The surface this binder covers on RelE, a bacterial addiction module toxin, is built from helices, short stretches of strand and the loops between them. It mixes aromatic and aliphatic side chains with both basic and acidic ones. The binder is a nanobody.

Target sequence: MRVFLNKSFRRFARKEKISHAKLLEVVGDASRGIIDADLGGGVLKQRIARPGEGKSGGYRAIIFFRRHERTFFIYGYAKKDLDNITEEEQSDFRKLAGHVLGLSDETLVKLLEKKDLFEITKSKNGEQDDKQKKSPK

Starting nanobody: EVQLVESGGGLVQTGDSLRLSCAASGSSSSGFRQAWFRQAPGKQRELVARVVFDIYIEYADFAKVRFTISRDTAKQTVYLQMSSLRPEDTAVYYCAVTRFGREYWGQGTQVTVSS

Computed backbone of the complex, before any changes:
């Protein structure tokens, strides 16, 4: 499973101090079929729990998800009064998910090099790792 | 609640360039759609350019070559770079943000292109 953040979501996660380990946990949950809302077309709305709180009071993420292959974190927000994504907005998300989930490996490399996309990975010692850290051979 | 403030409009000559800015405040996250619209006297408001979910960009046909929408996420600001301006580009330019079915509009900034 490869996991990516777009620029907007990466800024949100850093501002809100959401760890890469927490984001990988959300992907793990989705891979096991623990899905908070399935909007269709590979679009999921998933809760992100705050430290020391359950999922009821935390954040929400819109992700583009293809099981066992790739996940893209696209948009994050804190829970608010309106948790409804309109039918038009869902259609927009599905259209983009079809494009983004279908990106070639070559295109993904280019986006990572341009820093338009960021990849996250697990640490070798169980700590969080990012694409800028390099393991020794 | 989101507040939008446009700036950068003015009087310019045919062939000139302008950069419009739209500063957003009152939100902890970006919108689902961020767009520029324009309205010329006696005409309906029309889309110029839109960014959807910080990934997908749409341009009106008249804007595809001459205009560029971009963002500065650190400043929560959306830009419209306009090049090779023509008299028919004369309009009030509006910034708009949509999220969770709510629309937020700025007051508009006047762009006037003289012959």
């Amino acid at each position: 499973m490869r996991v990516f953040l777009n620029k907007s979501f990466r800024r949100f996660a850093r501002k809100e101090k959401i760890s890469h380990a927490k984001l990988l946990e959300v992907v793990g949950d989705a891979s096991r079929g623990i899905i908070d809302a399935d909007l269709g077309g590979g679009v999921l709305k998933q809760r992100i729990a705050r430290p020391g709180e359950g999922k009821s009071g935390g954040y929400r993420a819109i992700i583009f998800f293809r099981r066992h292959e790739r996940t893209f974190f696209i948009y994050g927000y804190a829970k608010k009064d309106l948790d409804n994504i309109t039918e038009e907005e869902q259609s927009d998300f599905r259209k983009l998910a079809g494009h983004v989930l279908g990106l070639s490996d070559e295109t993904l490399v280019k986006l990572l090099e341009k820093k338009d996309l960021f990849e996250i990975t697990k640490s070798k010692n169980g700590e969080q790792d990012d694409k800028q850290k390099k393991s020794p051979k | 609640e989101v507040q939008l403030v446009e700036s950068g409009g003015g009087l310019v000559q045919t062939g000139d360039s302008l950069r419009l800015s739209c500063a957003a405040s009152g939100s902890s996250s970006s919108g689902f759609r961020q767009a520029w619209f324009r309205q010329a006297p006696g005409k309906q408001r029309e889309l110029v350019a839109r960014v959807v979910f910080d990934i997908y960009i749409e341009y009106a046909d008249f804007a595809k070559v001459r205009f560029t929408i971009s963002r500065d996420t650190a400043k929560q600001t959306v830009y419209l770079q306009m090049s090779s301006l023509r008299p028919e580009d004369t309009a009030v330019y509006y910034c708009a943000v949509t999220r969770f079915g709510r629309e937020y509009w700025g007051q508009g900034t006047q762009v006037t292109v003289s012959s």

Numbering runs sequentially along each chain and follows no antibody scheme. All structures and outcomes here are computed, with the effect of each change inferred from a predicted interface rather than measured.

At the start, the nanobody's CDR1 lays F32 against target Y75, E89 and F93, while its R33 pairs with target E88 and D92. CDR2 reaches target S8, I74 and the helix running through L96, and CDR3 meets the target between Y77 and E89. Each mutant is compared with the parent, meaning the best design so far, and its changes are kept only if it improves on that parent.

T98K, in CDR3, leaves predicted binding about the same. The threonine only grazes target E89, whereas the lysine forms a salt bridge with target E88. An exposed ion pair may gain little over the same charges in water. The parent keeps threonine.

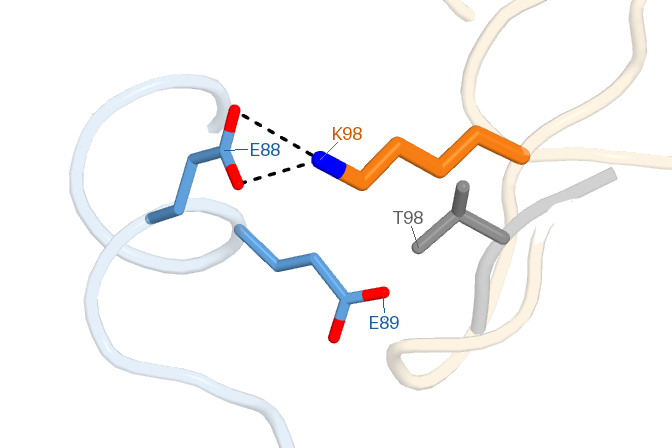
T98K beside target E88 and E89, with the old side chain in gray, the new one in orange and target residues in blue. Here and below, any dashes link polar atoms that lie close in one sampled model; a bond that most other predictions lack is treated as absent in the text.

F100L, also in CDR3, is predicted to weaken binding. The phenylalanine rests against target Y77 and I85, and its backbone hydrogen-bonds to target E89. The mutant cannot be placed reliably on the target, so it is only an inference that this parent needs the ring's bulk.

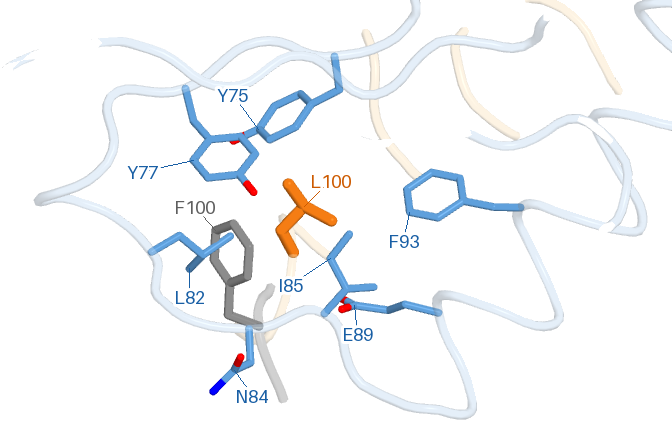
F100L among target Y75, Y77, L82, I85, E89 and F93.

With F53V and E58Q together in CDR2, the modelled interface improves. The phenylalanine lies against target I74, F93 and L96. Valine keeps I74 and F93 and gains a backbone hydrogen bond to target N6, perhaps because a smaller side chain lets the loop approach. Binder position 58 goes from brushing target K95 to having no stable contact. Neither change is tested alone, and both pass into the new parent.

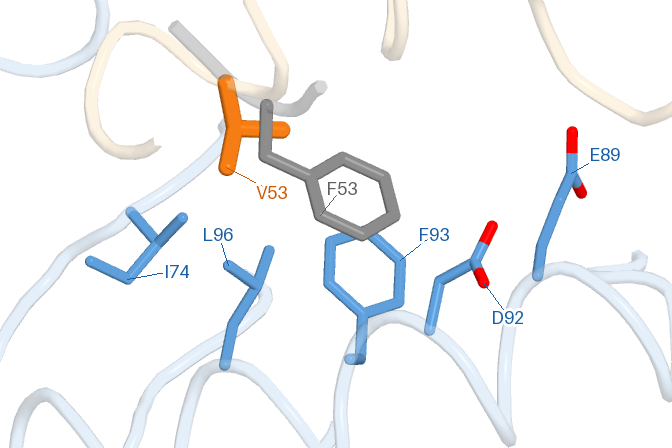
F53V with target I74, F93 and L96.

The V53S mutant is a poorer predicted binder. Valine offers a nonpolar surface to target I74 and F93, which a small, polar serine would presumably cover badly. The mutant has no dependable pose to confirm this, and valine stays.

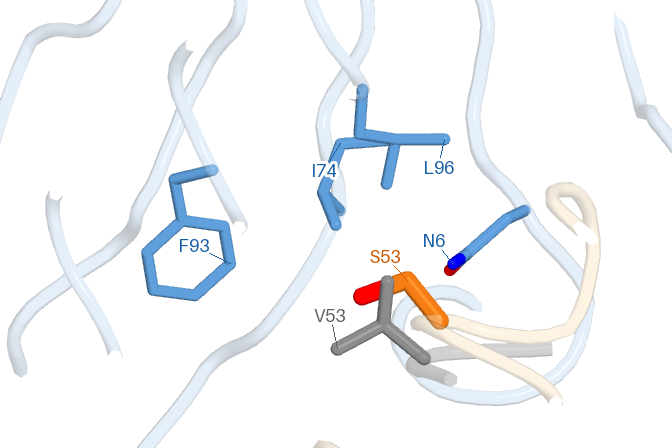
V53S near target N6, I74, F93 and L96.

F100N makes the modelled interface deteriorate. In this parent the ring sits among target Y75, Y77, L82 and I85. The mutant's placement is uncertain, but an amide is probably ill suited to such hydrophobic neighbours.

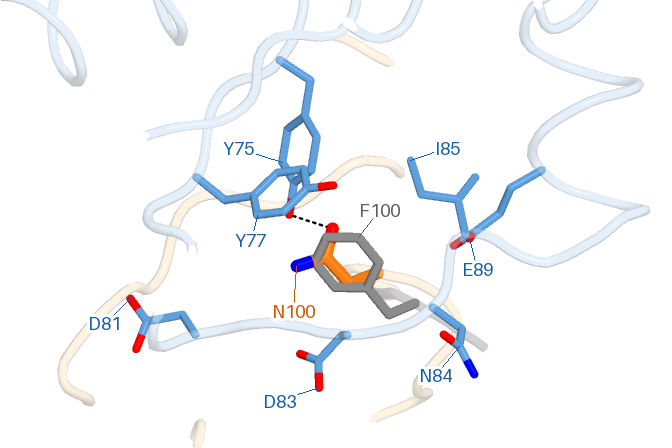
F100N with target Y75, Y77, I85 and E89.

Combining F32L in CDR1 with Y56L in CDR2 is predicted to strengthen binding. Binder residue 32 withdraws from target Y75 and E89 but keeps F93, while binder residue 56 moves along the target helix from L96 to H99 and V100. Nearby, binder D54 gains a hydrogen bond to target N6 and rests against N6 and K7. Binder I55 loses target V100, and binder F100 loses its backbone bond to target E89. The smaller side chains seem to let the loops resettle, though their separate contributions are unknown. This mutant becomes the parent.

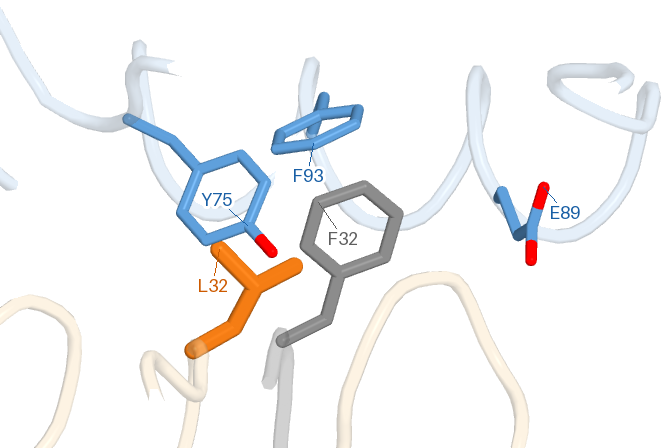
F32L beside target Y75, E89 and F93.

The mutant carrying S28L and R33Y, both in CDR1, is predicted to bind more weakly. Binder position 28 makes no lasting contact before or after. The arginine, however, forms a salt bridge with target D92 that tyrosine does not replace. That is a plausible cause, although binder T73 also loses target K7, and binder R99 its hydrogen bond to target Y75.

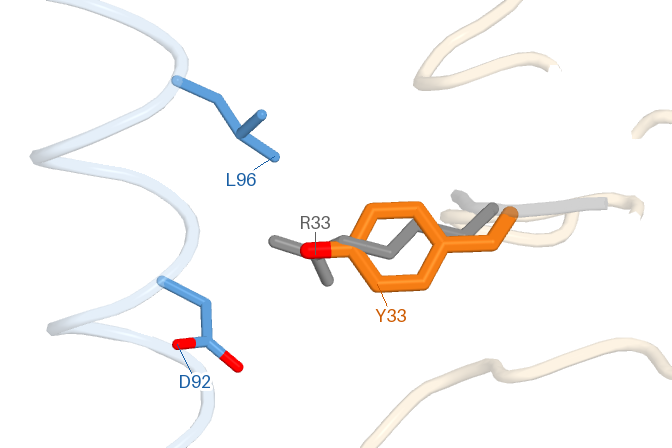
R33Y near target D92 and L96.

I55L with I57T, in CDR2, makes no clear difference to the modelled interface. Binder residue 55 stays against target N6 and L117 and trades target L111 for V100, apparently an even exchange of hydrophobic partners. Binder residue 57 has no consistent partner in either form. Neither change is kept.

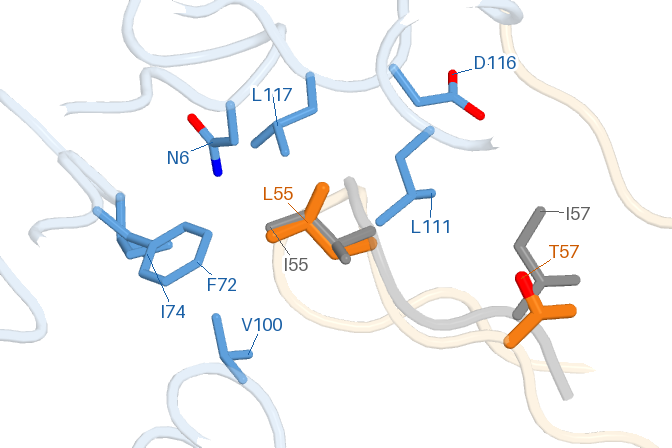
I55L and I57T with target N6, V100, L111 and L117.

S30G in CDR1 and D54E in CDR2 give a poorer predicted binder. Residue 30 of the binder only skims the target either way. Glutamate keeps the aspartate's charge and still hydrogen-bonds to target S8, but it gives up target N6 and bonds to the backbone of K7. Binder I55 also loses target N6, and binder L56 loses target V100. The longer acid may fit badly, though the glycine could contribute too.

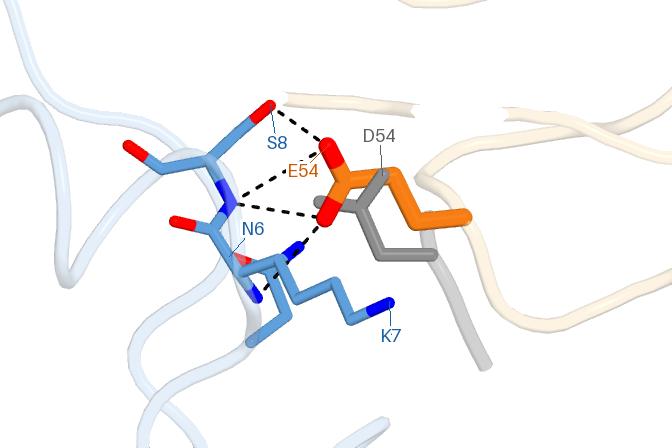
D54E beside target N6, K7 and S8.

With F100Y, the modelled interface deteriorates. The parent's phenylalanine is surrounded by target Y75, L82, I85, E89 and F93. Tyrosine retains only L82 of these and lies against target Y77 and D81, suggesting that the pocket does not accommodate its hydroxyl. More distant contacts go too, including the hydrogen bond from binder D54 to target N6.

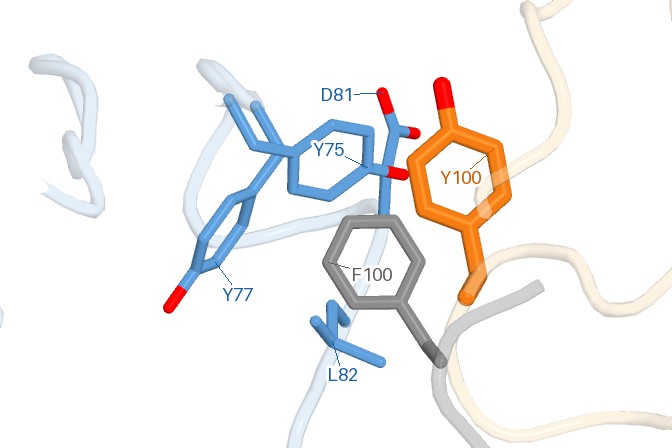
F100Y with target Y75, Y77, D81 and L82, the old binder superimposed on the new pose.

F100L, made on the present parent, is predicted to strengthen binding. Leucine keeps target Y75, E89 and F93 and exchanges L82 and I85 for Y77, while binder R99 loses its hydrogen bond to target Y75. These contacts alone do not explain the gain. The same change is unfavourable in the starting design, so the intervening changes in CDR1 and CDR2 probably alter how CDR3 meets the pocket. Leucine is carried forward.

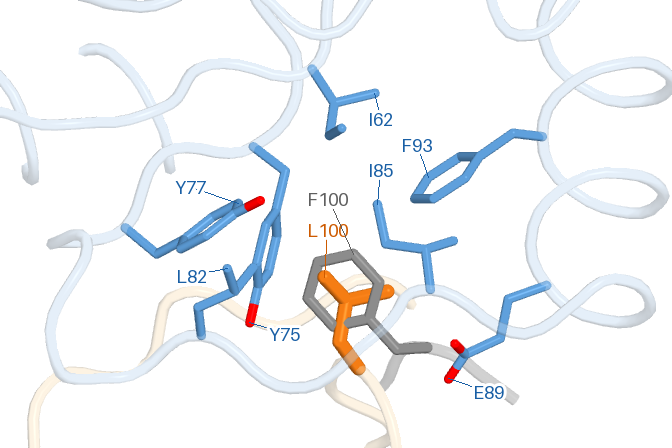
F100L among target Y75, Y77, L82, I85, E89 and F93.

The CDR1 mutant G31I is a better predicted binder. Glycine scarcely reaches target S8, whereas the isoleucine backbone hydrogen-bonds to it. Binder S30 gains hydrogen bonds to target Y75 and G76, and binder S28 comes against target K15, although binder I55 loses target N6 and L111. A branched residue has much less backbone freedom than glycine, so it may hold the loop in a shape that serves its neighbours. This is the new parent.

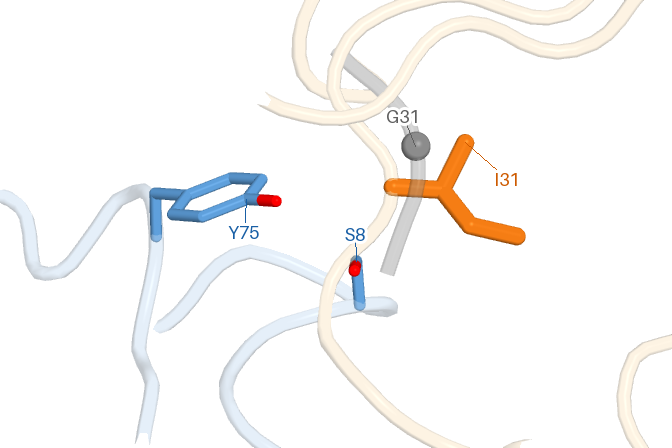
G31I near target S8 and Y75.

V52L and I55L, paired in CDR2, are predicted to weaken binding. Binder residue 52 stays on target L96, and binder residue 55 keeps target V100 and L117 while adding N6. Nothing local accounts for the result. Farther away, binder S28 and Q76 no longer rest against target K15 and R11 respectively, which may reflect a small change in seating.

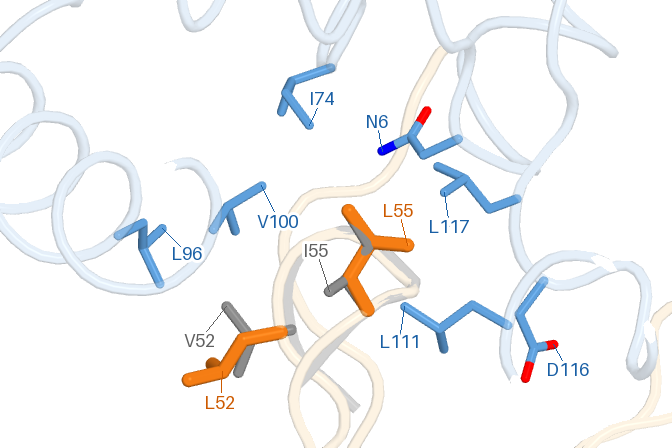
V52L and I55L with target N6, L96, V100 and L117.

The mutant with S28D and L100K is predicted to bind far more weakly. The serine hydrogen-bonds to target K15, but aspartate makes no stable contact despite its complementary charge. The leucine, which in this parent nestles among target Y75, L82, I85, E89 and F93, gives way to a lysine that lies along E89 and forms a salt bridge with target D83. The nanobody shifts, and its S30 loses target Y75 and G76. Vacating the hydrophobic pocket likely costs more than the ion pair returns, though both changes may matter.

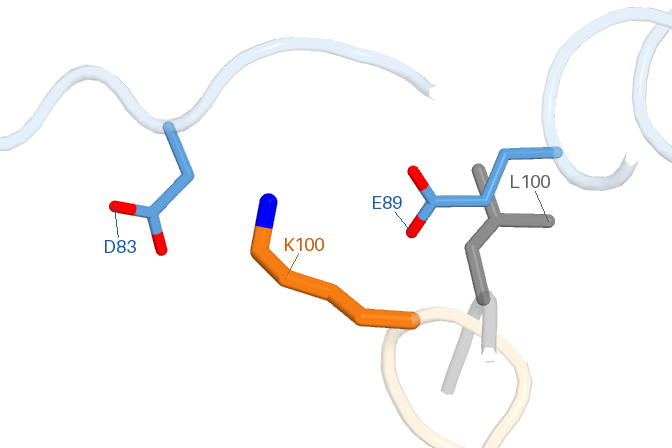
L100K with target D83 and E89, the old binder superimposed on the new pose.

D54Q together with L100D yields a far poorer predicted binder. In the parent, the aspartate engages target N6, K7 and S8, and the leucine fills the pocket by target Y75 and F93. No trustworthy pose emerges for the mutant. Burying a carboxylate near target E89 should be costly, but that cannot be separated from the effect of the glutamine.

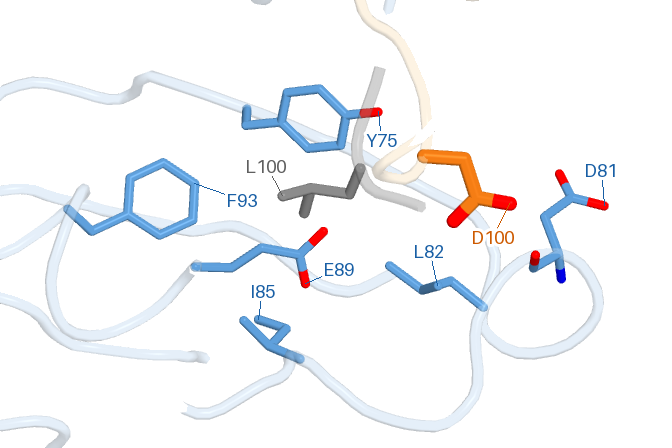
L100D among target Y75, L82, I85, E89 and F93, the mutant superimposed on the parent's pose.

When S28N is combined with L32Y, the modelled interface deteriorates. Asparagine remains against target K15 but moves its hydrogen bond to target E16. Tyrosine keeps the leucine's partners, target Y75 and F93, and adds target L96 and a hydrogen bond to D92. In the binder's framework, T73 loses its hydrogen bond to target K7 and comes against target R11. The contacts offer no clear cause, and they show that added interactions need not improve a prediction.

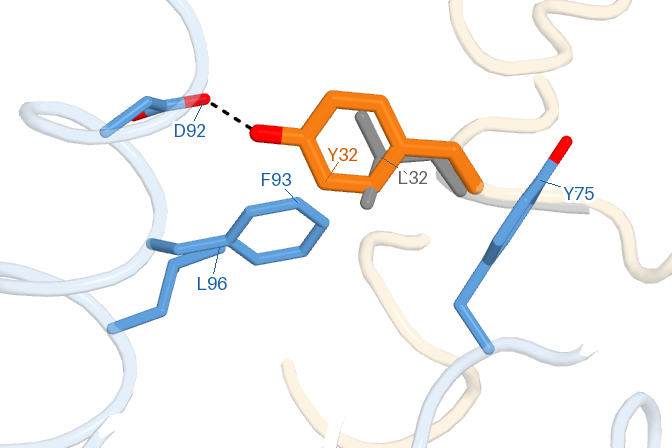
L32Y beside target Y75, D92, F93 and L96.

D54N with L100V is predicted to weaken binding. Asparagine preserves most of the aspartate's contacts but not its hydrogen bond to target N6. Valine still touches target Y75, L82 and F93 but falls short of I85 and E89. Binder T73 also loses its hydrogen bond to target K7. Each change is conservative, yet either could loosen the fit.

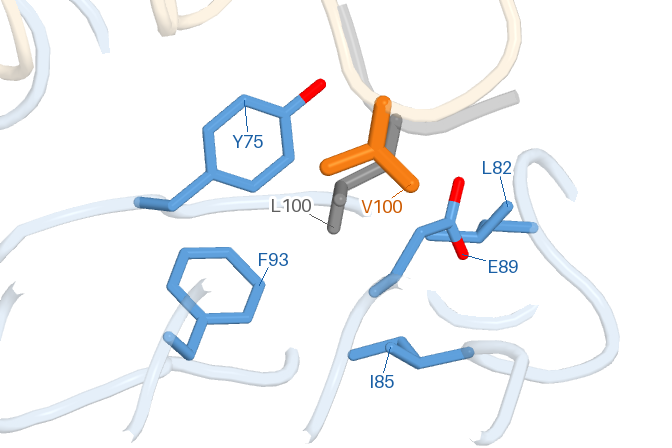
L100V among target Y75, L82, I85, E89 and F93.

On its own, S30G gives a poorer predicted binder. The serine lies against target Y75 and G76 and hydrogen-bonds to the backbone of G76. Glycine retains only the bond from its own backbone to target Y75, and binder S28 and Q76 lose their packing against target K15 and R11. The small hydroxyl side chain appears to help fasten CDR1 to the target strand.

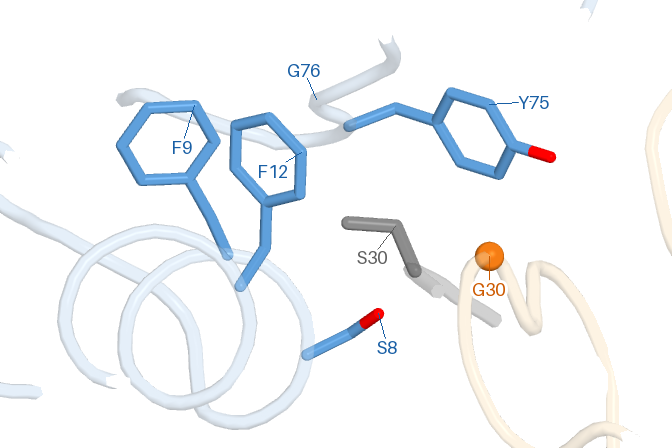
S30G near target S8, F9, F12, Y75 and G76.

The best design overall is the parent established by G31I, which carries G31I, F32L, F53V, Y56L, E58Q and F100L. It is a far better predicted binder than the starting nanobody, although confidence in its modelled interface is only moderate.

Final nanobody: EVQLVESGGGLVQTGDSLRLSCAASGSSSSILRQAWFRQAPGKQRELVARVVVDILIQYADFAKVRFTISRDTAKQTVYLQMSSLRPEDTAVYYCAVTRLGREYWGQGTQVTVSS

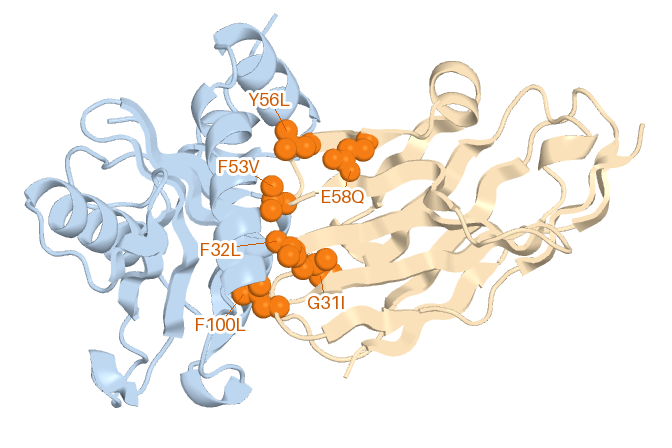
The whole final complex, with the target in pale blue, the binder in pale orange and the side chains that differ from the start as orange spheres.

Against this target, the predictions favor medium-sized aliphatic side chains on the hydrophobic surface: binder L32 on target Y75 and F93, binder V53 on target I74, binder L56 on target H99, and binder L100 in the pocket lined by target Y75, L82, I85 and F93. Leucine is preferred to phenylalanine in that pocket only once the other loops have changed. In CDR1, they favor isoleucine over glycine at 31, beside a serine at 30 that bonds to the target strand. With less certainty, since these positions change only in paired mutants, they favor keeping binder S28 at target K15, binder R33 at target D92 and binder D54 at target N6 to S8.

The predictions disfavor serine at binder position 53, glycine at 30, and asparagine or tyrosine at 100, and the steepest losses come in paired mutants that put a charge at 100. New salt bridges to the target's acidic rim come with no predicted gain, so a well-filled hydrophobic surface and intact hydrogen bonds around it take priority.